Designing an antibody against a Phytophthora RNase H domain

How does an antibody hold a surface where greasy side chains sit among charges and amides? It has to cover the nonpolar parts while giving buried polar groups partners to replace water. That is the problem posed by this site on an RNase H type-1 domain-containing protein from Phytophthora. All structures and binding outcomes here are computed, so they may be mistaken.

Target sequence: MRRAVAVVEKALATPWVLRTDGIVATPTRYLLFFDGGSRGNPGPGGSGAVIVALGSTVVDCRVCWVASMSYAAKKTTNNVAENMGLLTGLRACQQHKWGPVHVVGDSQVIIRQQKSRIPPKATHLKSLYWQSRRLADQVRILSWQHHLRAFNTAADSLANVAMDSKHSIQQDPNVFPSAKWKETLAKAANDLAHWRENNPDEAPSGAGADPV

Starting antibody Fv: VH: EVQLQESGPSLVKPSQTLSLTCSVTGDSLELVHWSWIRKFPGNKLEYMGYILLQGVPSYHPSLKSRISITRDTSKNQYYLQLNSVTTEDTATYYCARGRGQYWGQGTSVTVSS VL: DIVLTQSPATLSVTPGDSVSLSCRASQSKDNILHWYQQKSHESPRLLIKYASQRASGIPSRFSGSGSGTDFTLSINSVETEDFGMYFCQQFDSSLATFGGGTKLEIK

Computed backbone of the complex, before any changes:
């Protein structure tokens, strides 16, 4: 009984480490979750993006970027804020040379537009579409996938924080870890698990993703 | 192919702790939900909770005070601990990958004095 | 919490009959509804994902429909291997819930 408790306590105390020795030495691809929203629609807006570096094994992952971006100084719509979330995530990928990328969002409209390469009809959204399209082509997109809001919780949380705080921040949550990112990282782990369950053929069997 | 196998005692006395092991073979524990589910007499299913490989668990609210789900990646196993059992905990216990994508064979546990 | 109500509790049929099983959710949670089958002395298996998507390897006689709070599993021309329990399930990031089950039995 005391030995069993000690084993459980030791397992729980083990650092958060990936099974392949807990190191993502060379990521082979990335996973971007994005979201956005506004209070009132239209109203104060915010967007969120989370980027996960994925390595050569099924357990090799690390959240490498979080973005919580406020647009609360001006009124915006949910649709604009969601597009800004995508744009924010893709800009980070382009700037850090993170590619190729799987993209996940809970806007079926935006996912469909990018997947089909058909721009929105609304003029104010066309500019955002083309900016995102250009970045997506530069970083190389492996897939566009719609997830329900219940499975895009980290990016949603970051958007809500931005709307409420009216402050923007984006950073590598591992360089300056704090209690600030603990909830976001837990949500991202859950969103990642859902993505893994729905994309079993993407998991490497000792090989990376197929070339495009 | 991934396979799951439950192991542990088939009989536990009231007030004791039920401890079960899920052994995963055919591949390693990966970044998905690793679940425990039980089926009561009368064919009612209850989702007990999960653990993520990163060590983040989630539990059914009715069990939260007495359940623990843990993992050991070096052994490719994860565990259920249910404290202070009663006859109401008599059930077949399953481990499952995801929310039920793949299920173990199940292990029957009777709580009886 | 979401409550899933399955009806009928038991359905007695002859092989070759076509049947429908009902699952009603206490609140709408998009189409996050899965169907499972459990035959005697076997573990459950996934039949239908997201209300209407047949899981890999599941025969075409099984189909799912519905949205919002009302969902249906249909079996066209029941075969002898289809008898057993059927469960619906919904879930979010922290919880999953099963319906009470429908027993499909031979008449």
């Amino acid at each position: 009984m005391r030995r069993a408790v000690a084993v459980v306590e030791k397992a729980l105390a083990t650092p958060w480490v990936l099974r392949t020795d807990g190191i993502v030495a060379t990521p082979t691809r990335y996973l971007l979750f994005f979201d956005g929203g506004s209070r009132g629609n239209p109203g104060p807006g915010g967007s969120g993006a989370v980027i996960v570096a994925l390595g050569s094994t099924v357990v090799d992952c690390r959240v490498c970027w979080v973005a919580s971006m406020s647009y609360a100084a001006k009124k915006t719509t949910n649709n604009v804020a969601e597009n800004m979330g995508l744009l924010t995530g893709l800009r980070a990928c382009q700037q850090h040379k993170w590619g190729p990328v799987h993209v996940v969002g809970d806007s079926q409209v935006i996912i469909r537009q990018q997947k089909s390469r058909i721009p929105p009809k609304a003029t104010h959204l066309k500019s955002l579409y083309w900016q995102s399209r250009r970045l997506a082509d530069q970083v190389r997109i492996l897939s566009w996938q719609h997830h329900l809001r219940a499975f895009n919780t980290a990016a949603d949380s970051l958007a809500n924080v931005a709307m409420d705080s009216k402050h923007s921040i984006q950073q590598d949550p591992n360089v300056f870890p704090s209690a600030k990112w603990k909830e976001t990282l837990a949500k991202a782990a859950n969103d990642l698990a859902h993505w893994r369950e729905n994309n079993p053929d993407e998991a490497p069997s000792g090989a990376g993703a197929d070339p495009v | 192919e991934v396979q799951l196998q439950e192991s542990g005692p088939s009989l536990v006395k009231p007030s004791q702790t039920l401890s079960l092991t899920c052994s995963v073979t055919g591949d390693s524990l990966e970044l998905v939900h690793w679940s425990w589910i039980r089926k009561f007499p009368g064919n009612k299913l209850e989702y007990m909770g999960y653990i993520l490989l990163q060590g983040v668990p989630s539990y059914h609210p009715s069990l939260k005070s007495r359940i623990s789900i843990t993992r050991d990646t070096s052994k490719n196993q994860y565990y259920l601990q249910l404290n202070s059992v009663t006859t109401e905990d008599t059930a077949t216990y399953y481990c499952a990958r995801g929310r039920g994508q793949y299920w173990g064979q199940g292990t029957s546990v009777t709580v009886s004095s | 919490d979401i409550v899933l109500t399955q009806s009928p509790a038991t359905l007695s049929v002859t092989p070759g009959d076509s049947v429908s099983l009902s699952c009603r959710a206490s609140q709408s949670k998009d189409n996050i509804l899965h169907w499972y089958q459990q035959k005697s002395h076997e573990s459950p298996r996934l039949l239908i994902k997201y209300a209407s998507q047949r899981a890999s390897g599941i025969p075409s006689r099984f189909s799912g429909s519905g949205s919002g709070t009302d969902f249906t599993l249909s079996i066209n021309s029941v075969e002898t291997e289809d008898f057993g329990m059927y469960f619906c399930q919904q879930f979010d990031s922290s919880l999953a819930t099963f319906g009470g089950g429908t027993k499909l039995e031979i008449k």

Antibody residues are marked HC (heavy chain) or LC (light chain) and numbered sequentially along each chain; unmarked residues are the target's. Each trial mutates the parent sequence, the best design so far.

Do V to I at HC position 56 and S to Y at LC position 94 make a stronger binder, a weaker one, or neither? Stronger, by prediction, and both enter the parent sequence. Neither original residue holds a steady contact. The longer HC I56 reaches A186, while LC Y94 grazes K187 and N190. Nearby, HC L31 gains V58 and LC S93 hydrogen-bonds to the A150 backbone. Extra coverage probably helps, though the two mutations share the credit.

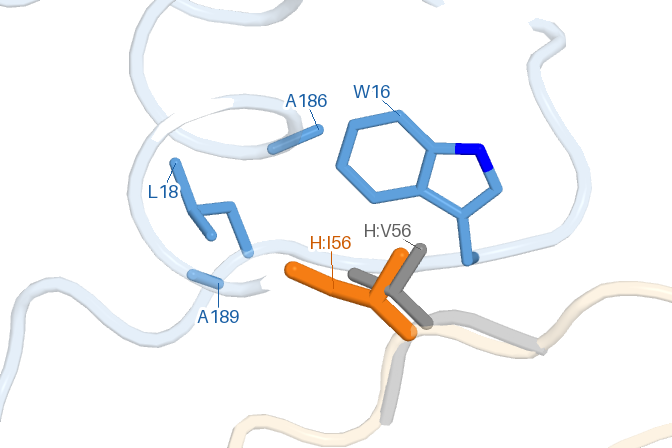
V to I at HC position 56 near W16, L18 and A186, with the old side chain gray, the new orange and the target blue. The close-ups each come from a single predicted structure, whose polar contacts are dashed; the text follows the consensus of the predictions, so the two can differ.

Would L to S at HC position 29 with G to D at HC position 98 mature affinity? No, predicted affinity erodes sharply. HC L29 only brushes V59, and HC G98 only brushes E197. The variant cannot be placed reliably, so explanations are guesses: aspartate may repel E197, or serine may leave the first HC loop poorly supported.

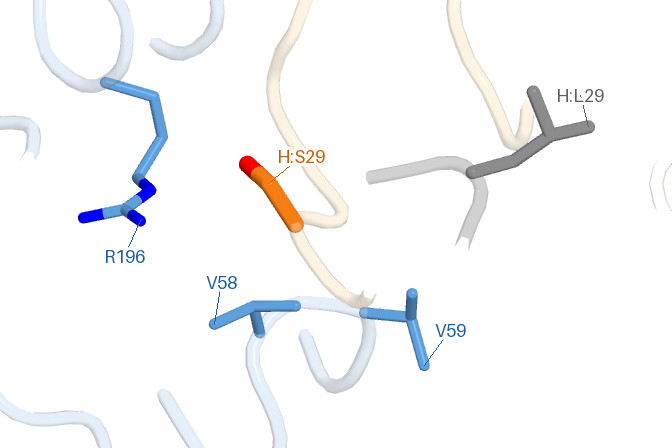
L to S at HC position 29, overlaid on the parent pose near V58, V59 and R196.

Would you expect F to M at LC position 91 and Y to F at LC position 94 to help engagement? No, predicted engagement is about the same, and the parent sequence stays. Methionine meets F151 more lightly than the aromatic ring does, while LC F94 settles against N190. LC Y50 trades its hydrogen bond to N198 for contact with L148, and HC L31 loses L192. Gains and losses may cancel.

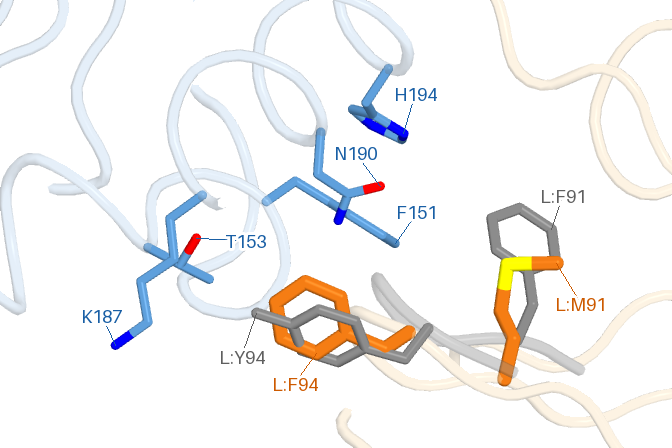
F to M at LC position 91 and Y to F at LC position 94, with F151, K187 and N190.

Is binding stronger, weaker or unchanged with Q to P at HC position 54, I to V at HC position 56 and F to I at LC position 91? Much weaker, the prediction says. Proline gives up glutamine's light contacts with C61, A189 and L192, and valine falls short of A186. The antibody shifts, pulling HC L31 off V58 and V59, and HC L53 off V59. LC I91 still meets F151, so suspicion falls on the second HC loop, which proline may distort.

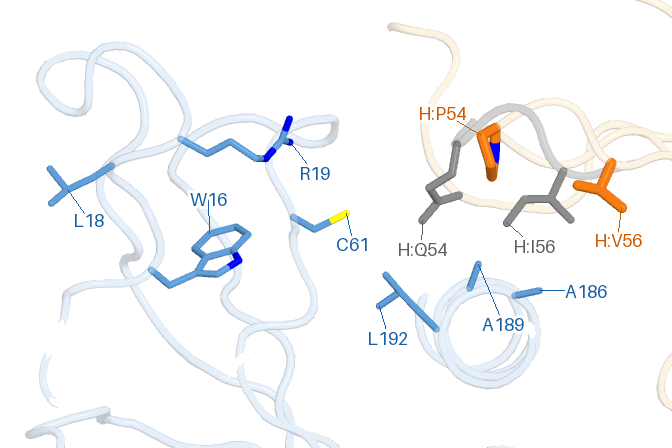
Q to P at HC position 54 and I to V at HC position 56, with C61, A186, A189 and L192.

Are L to I at HC position 53 and Y to F at LC position 50 affinity-maturing? No, computed affinity falls steeply, with no dependable model of the complex. In the parent sequence, HC L53 rests on V59 and LC Y50 hydrogen-bonds to N198. Isoleucine branches closer to the backbone, and phenylalanine lacks the bonding hydroxyl. Either could matter, although the previous loss of that bond came with little overall change.

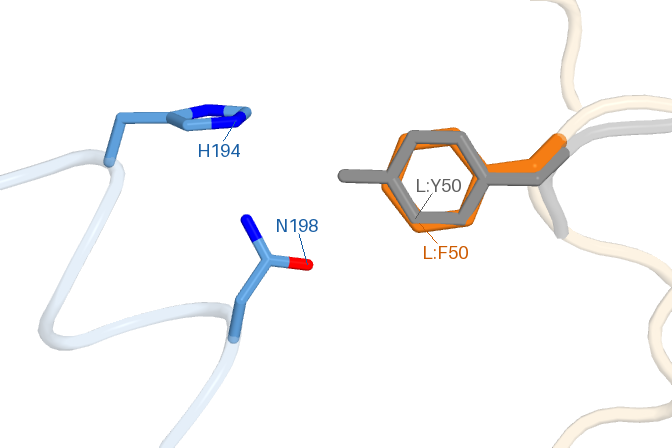
Y to F at LC position 50, overlaid on the parent pose beside H194 and N198.

Should L to R at HC position 53 and Q to Y at HC position 101 help the antibody engage? No, they are predicted to hinder it severely, and no trustworthy arrangement emerges. Arginine brings charge to leucine's nonpolar contact with V59. Tyrosine puts a rigid ring where glutamine skims E197, which may crowd the third HC loop.

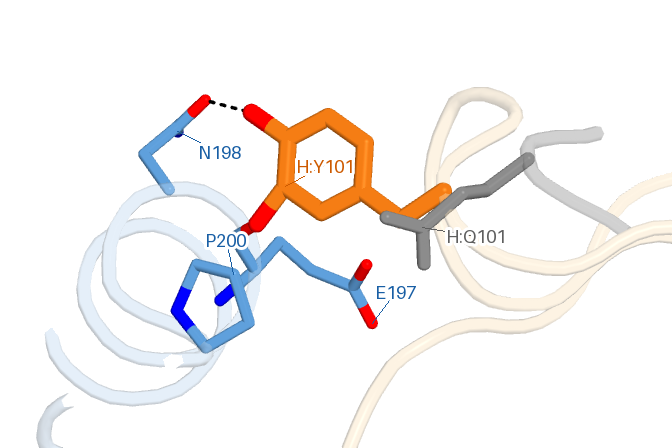
Q to Y at HC position 101, with E197, N198 and P200.

Where do L to Y at HC position 31 and Y to N at LC position 50 belong: stronger, weaker or unchanged? Far weaker, as modelled, with the binding geometry unresolved. HC L31 nestles among V58, V59, C61 and L192, a patch that may be too tight for tyrosine. Asparagine can hydrogen-bond, but may be too short to reach N198 as LC Y50 does.

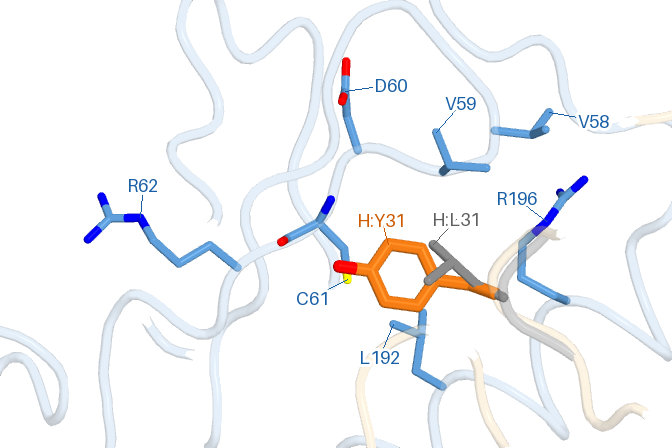
L to Y at HC position 31, overlaid on the parent pose among V58, V59, C61 and L192.

Does affinity mature with E to K at HC position 30, L to W at HC position 52 and G to L at HC position 98? No, it is predicted to erode greatly, and the placement becomes uncertain. HC E30 lies against V58 and forms a salt bridge with R196, which lysine would be expected to repel. The other mutations add bulk where HC L52 fits against A189 and N190 and HC G98 approaches E197. Any of them could be responsible.

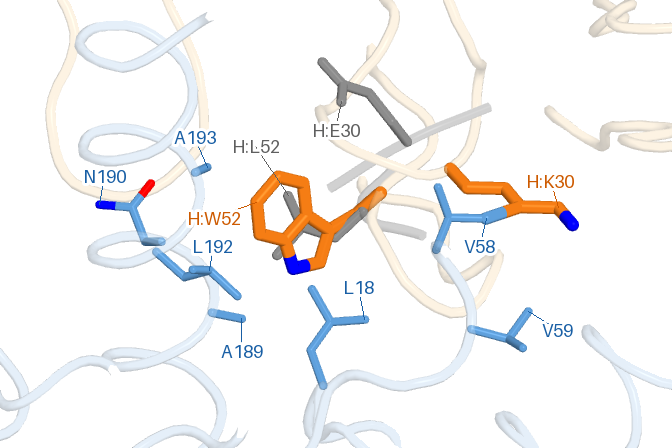
E to K at HC position 30 and L to W at HC position 52, with V58, A189 and N190.

Would L to I at HC position 31, I to V at HC position 56 and S to P at LC position 93 aid engagement? No, they should hinder it, by prediction. HC I31 keeps C61 and L192 but loses V58 and V59, and HC V56 again misses A186. LC P93 touches A150 without serine's hydrogen bond to its backbone. The salt bridge from HC E30 to R196 also disappears, so the cost may be spread widely.

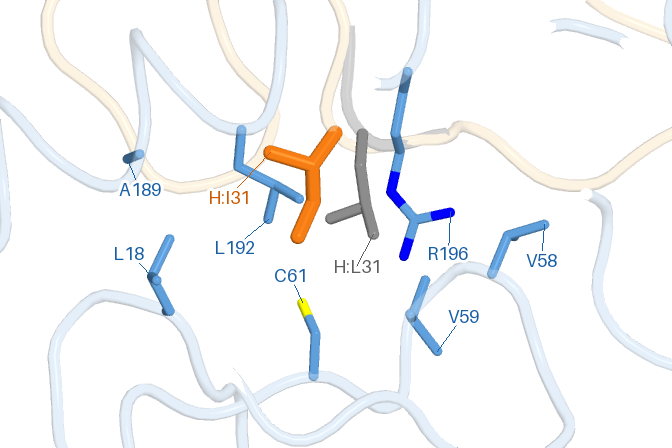
L to I at HC position 31, with V58, V59, C61 and L192.

Do L to M at HC position 31 and G to Y at HC position 98 strengthen binding, weaken it or leave it alone? They weaken predicted binding greatly, leaving no credible docking. Methionine remains nonpolar but may fit the patch between V58 and L192 less well than leucine. Tyrosine may find no room near E197. Every replacement of HC G98 has accompanied a large loss, suggesting a need for glycine, though none is tested alone.

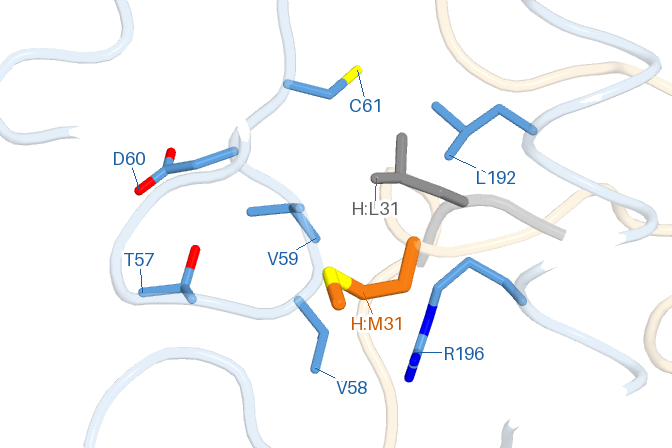
L to M at HC position 31, overlaid on the parent pose near V58, C61 and L192.

Would L to S at HC position 53, Y to F at LC position 50 and S to A at LC position 93 count as affinity maturation? No, modelled affinity drops heavily, and the antibody finds no convincing position. Serine offers V59 little nonpolar surface, while the LC mutations remove the hydroxyls available to N198 and the A150 backbone. Stripping contacts from both chains may be too much.

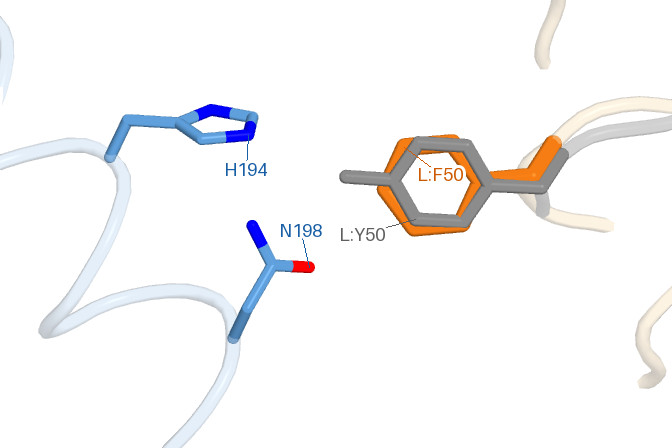
Y to F at LC position 50, overlaid on the parent pose with H194 and N198.

Would you expect E to D at HC position 30 and P to T at HC position 57 to help? Yes, predicted engagement improves, and both join the parent sequence. The shorter acid keeps the V58 contact and the R196 salt bridge. Neither residue at HC position 57 touches the target steadily, and HC L31 and HC L53 actually lose V59. The contacts do not explain the gain.

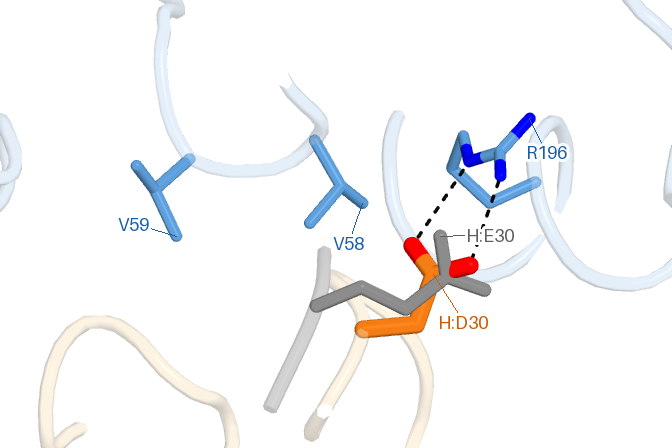
E to D at HC position 30, with V58, V59 and R196.

Is the binder stronger, weaker or the same with L to I at HC position 31, N to S at LC position 31 and F to I at LC position 91? Stronger, by prediction, and all three are carried forward. The antibody shifts: HC I31 keeps L192 and exchanges V58 and C61 for R196, against which HC D30 now also lies. LC S31 grazes L148, which asparagine does not, and LC I91 retains F151. LC S93 swaps its close contact with N190 for a backbone hydrogen bond. These gains apparently outweigh LC I32 losing L148 and HC R97 nearing the like-charged R196. Both isoleucines appear in earlier losing trials, so their companions evidently matter.

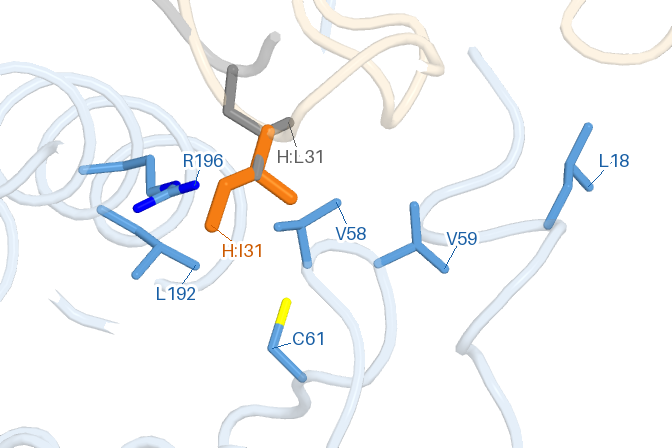
L to I at HC position 31, with V58, C61, L192 and R196.

Do I to L at HC position 31, L to R at HC position 52 and R to K at HC position 99 mature affinity? No, predicted affinity erodes badly, with no reliable structure. HC I31 touches L192 and R196, but leucine serves there in earlier designs, making the other mutations likelier causes. Arginine may be too long and charged for HC L52's place against A189 and N190. Lysine could alter HC R99's faint contacts with F151 and E197.

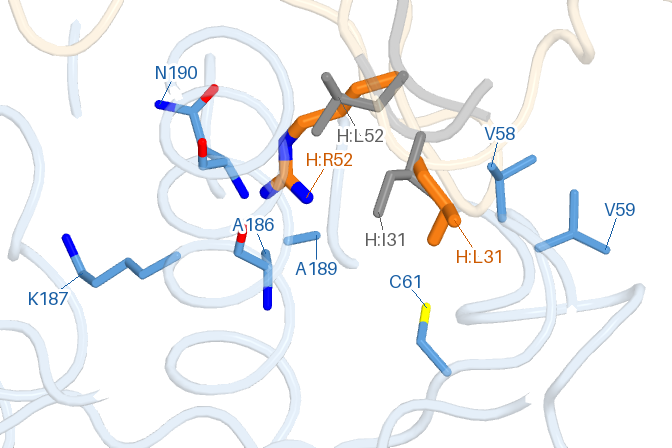
I to L at HC position 31 and L to R at HC position 52, overlaid on the parent pose near C61, A189 and N190.

Should I to D at HC position 31, L to W at HC position 53 and Q to L at HC position 101 help engagement? No, the prediction is of strong hindrance, and the complex is left undefined. Aspartate might pair with R196 but would put charge against L192, where isoleucine sits. Tryptophan may crowd V59, which HC L53 touches in this parent's model, and leucine removes the amide of HC Q101, which rests on V212.

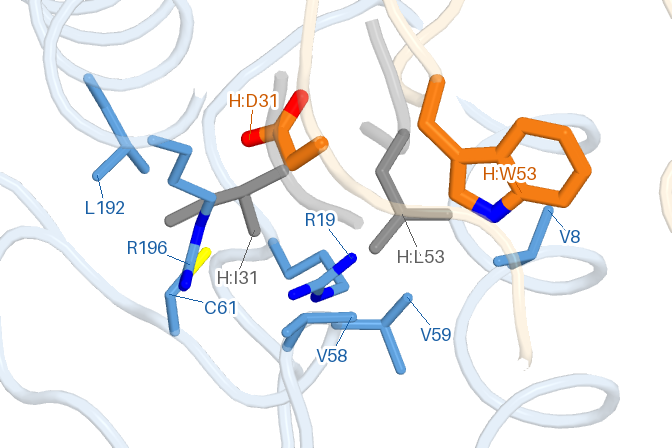
I to D at HC position 31 and L to W at HC position 53, with V59, L192 and R196.

The best design comes from the thirteenth trial. It has a confidently modelled interface and is predicted to bind far better than the start.

Final sequence: VH: EVQLQESGPSLVKPSQTLSLTCSVTGDSLDIVHWSWIRKFPGNKLEYMGYILLQGITSYHPSLKSRISITRDTSKNQYYLQLNSVTTEDTATYYCARGRGQYWGQGTSVTVSS VL: DIVLTQSPATLSVTPGDSVSLSCRASQSKDSILHWYQQKSHESPRLLIKYASQRASGIPSRFSGSGSGTDFTLSINSVETEDFGMYFCQQIDSYLATFGGGTKLEIK

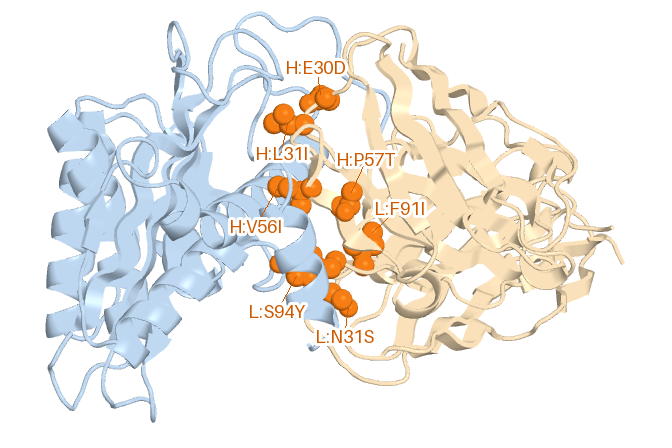
The final complex, with the target pale blue, the antibody pale orange and mutated side chains as orange spheres.

What does this target want from a binder? The predictions favor polar partners along the helix from N190 to N198: HC H33 for N190 and E197, HC Y50 for N190, LC Y50 for N198, and an acid at HC position 30 for R196. LC S93 adds hydrogen bonds to A150 and N190. Around these, they favor medium-sized nonpolar side chains: isoleucine or leucine at HC position 31 against L192, HC L52 against A189, HC L53 against V59, and isoleucine or phenylalanine at LC position 91 against F151. HC I56 reaches A186, and finally A11 and W16 too.

They disfavor charge or large rings at HC positions 31, 52 and 53, a positive residue facing R196, proline at HC position 54, and replacing HC G98. Because every trial combines mutations, each preference remains an inference.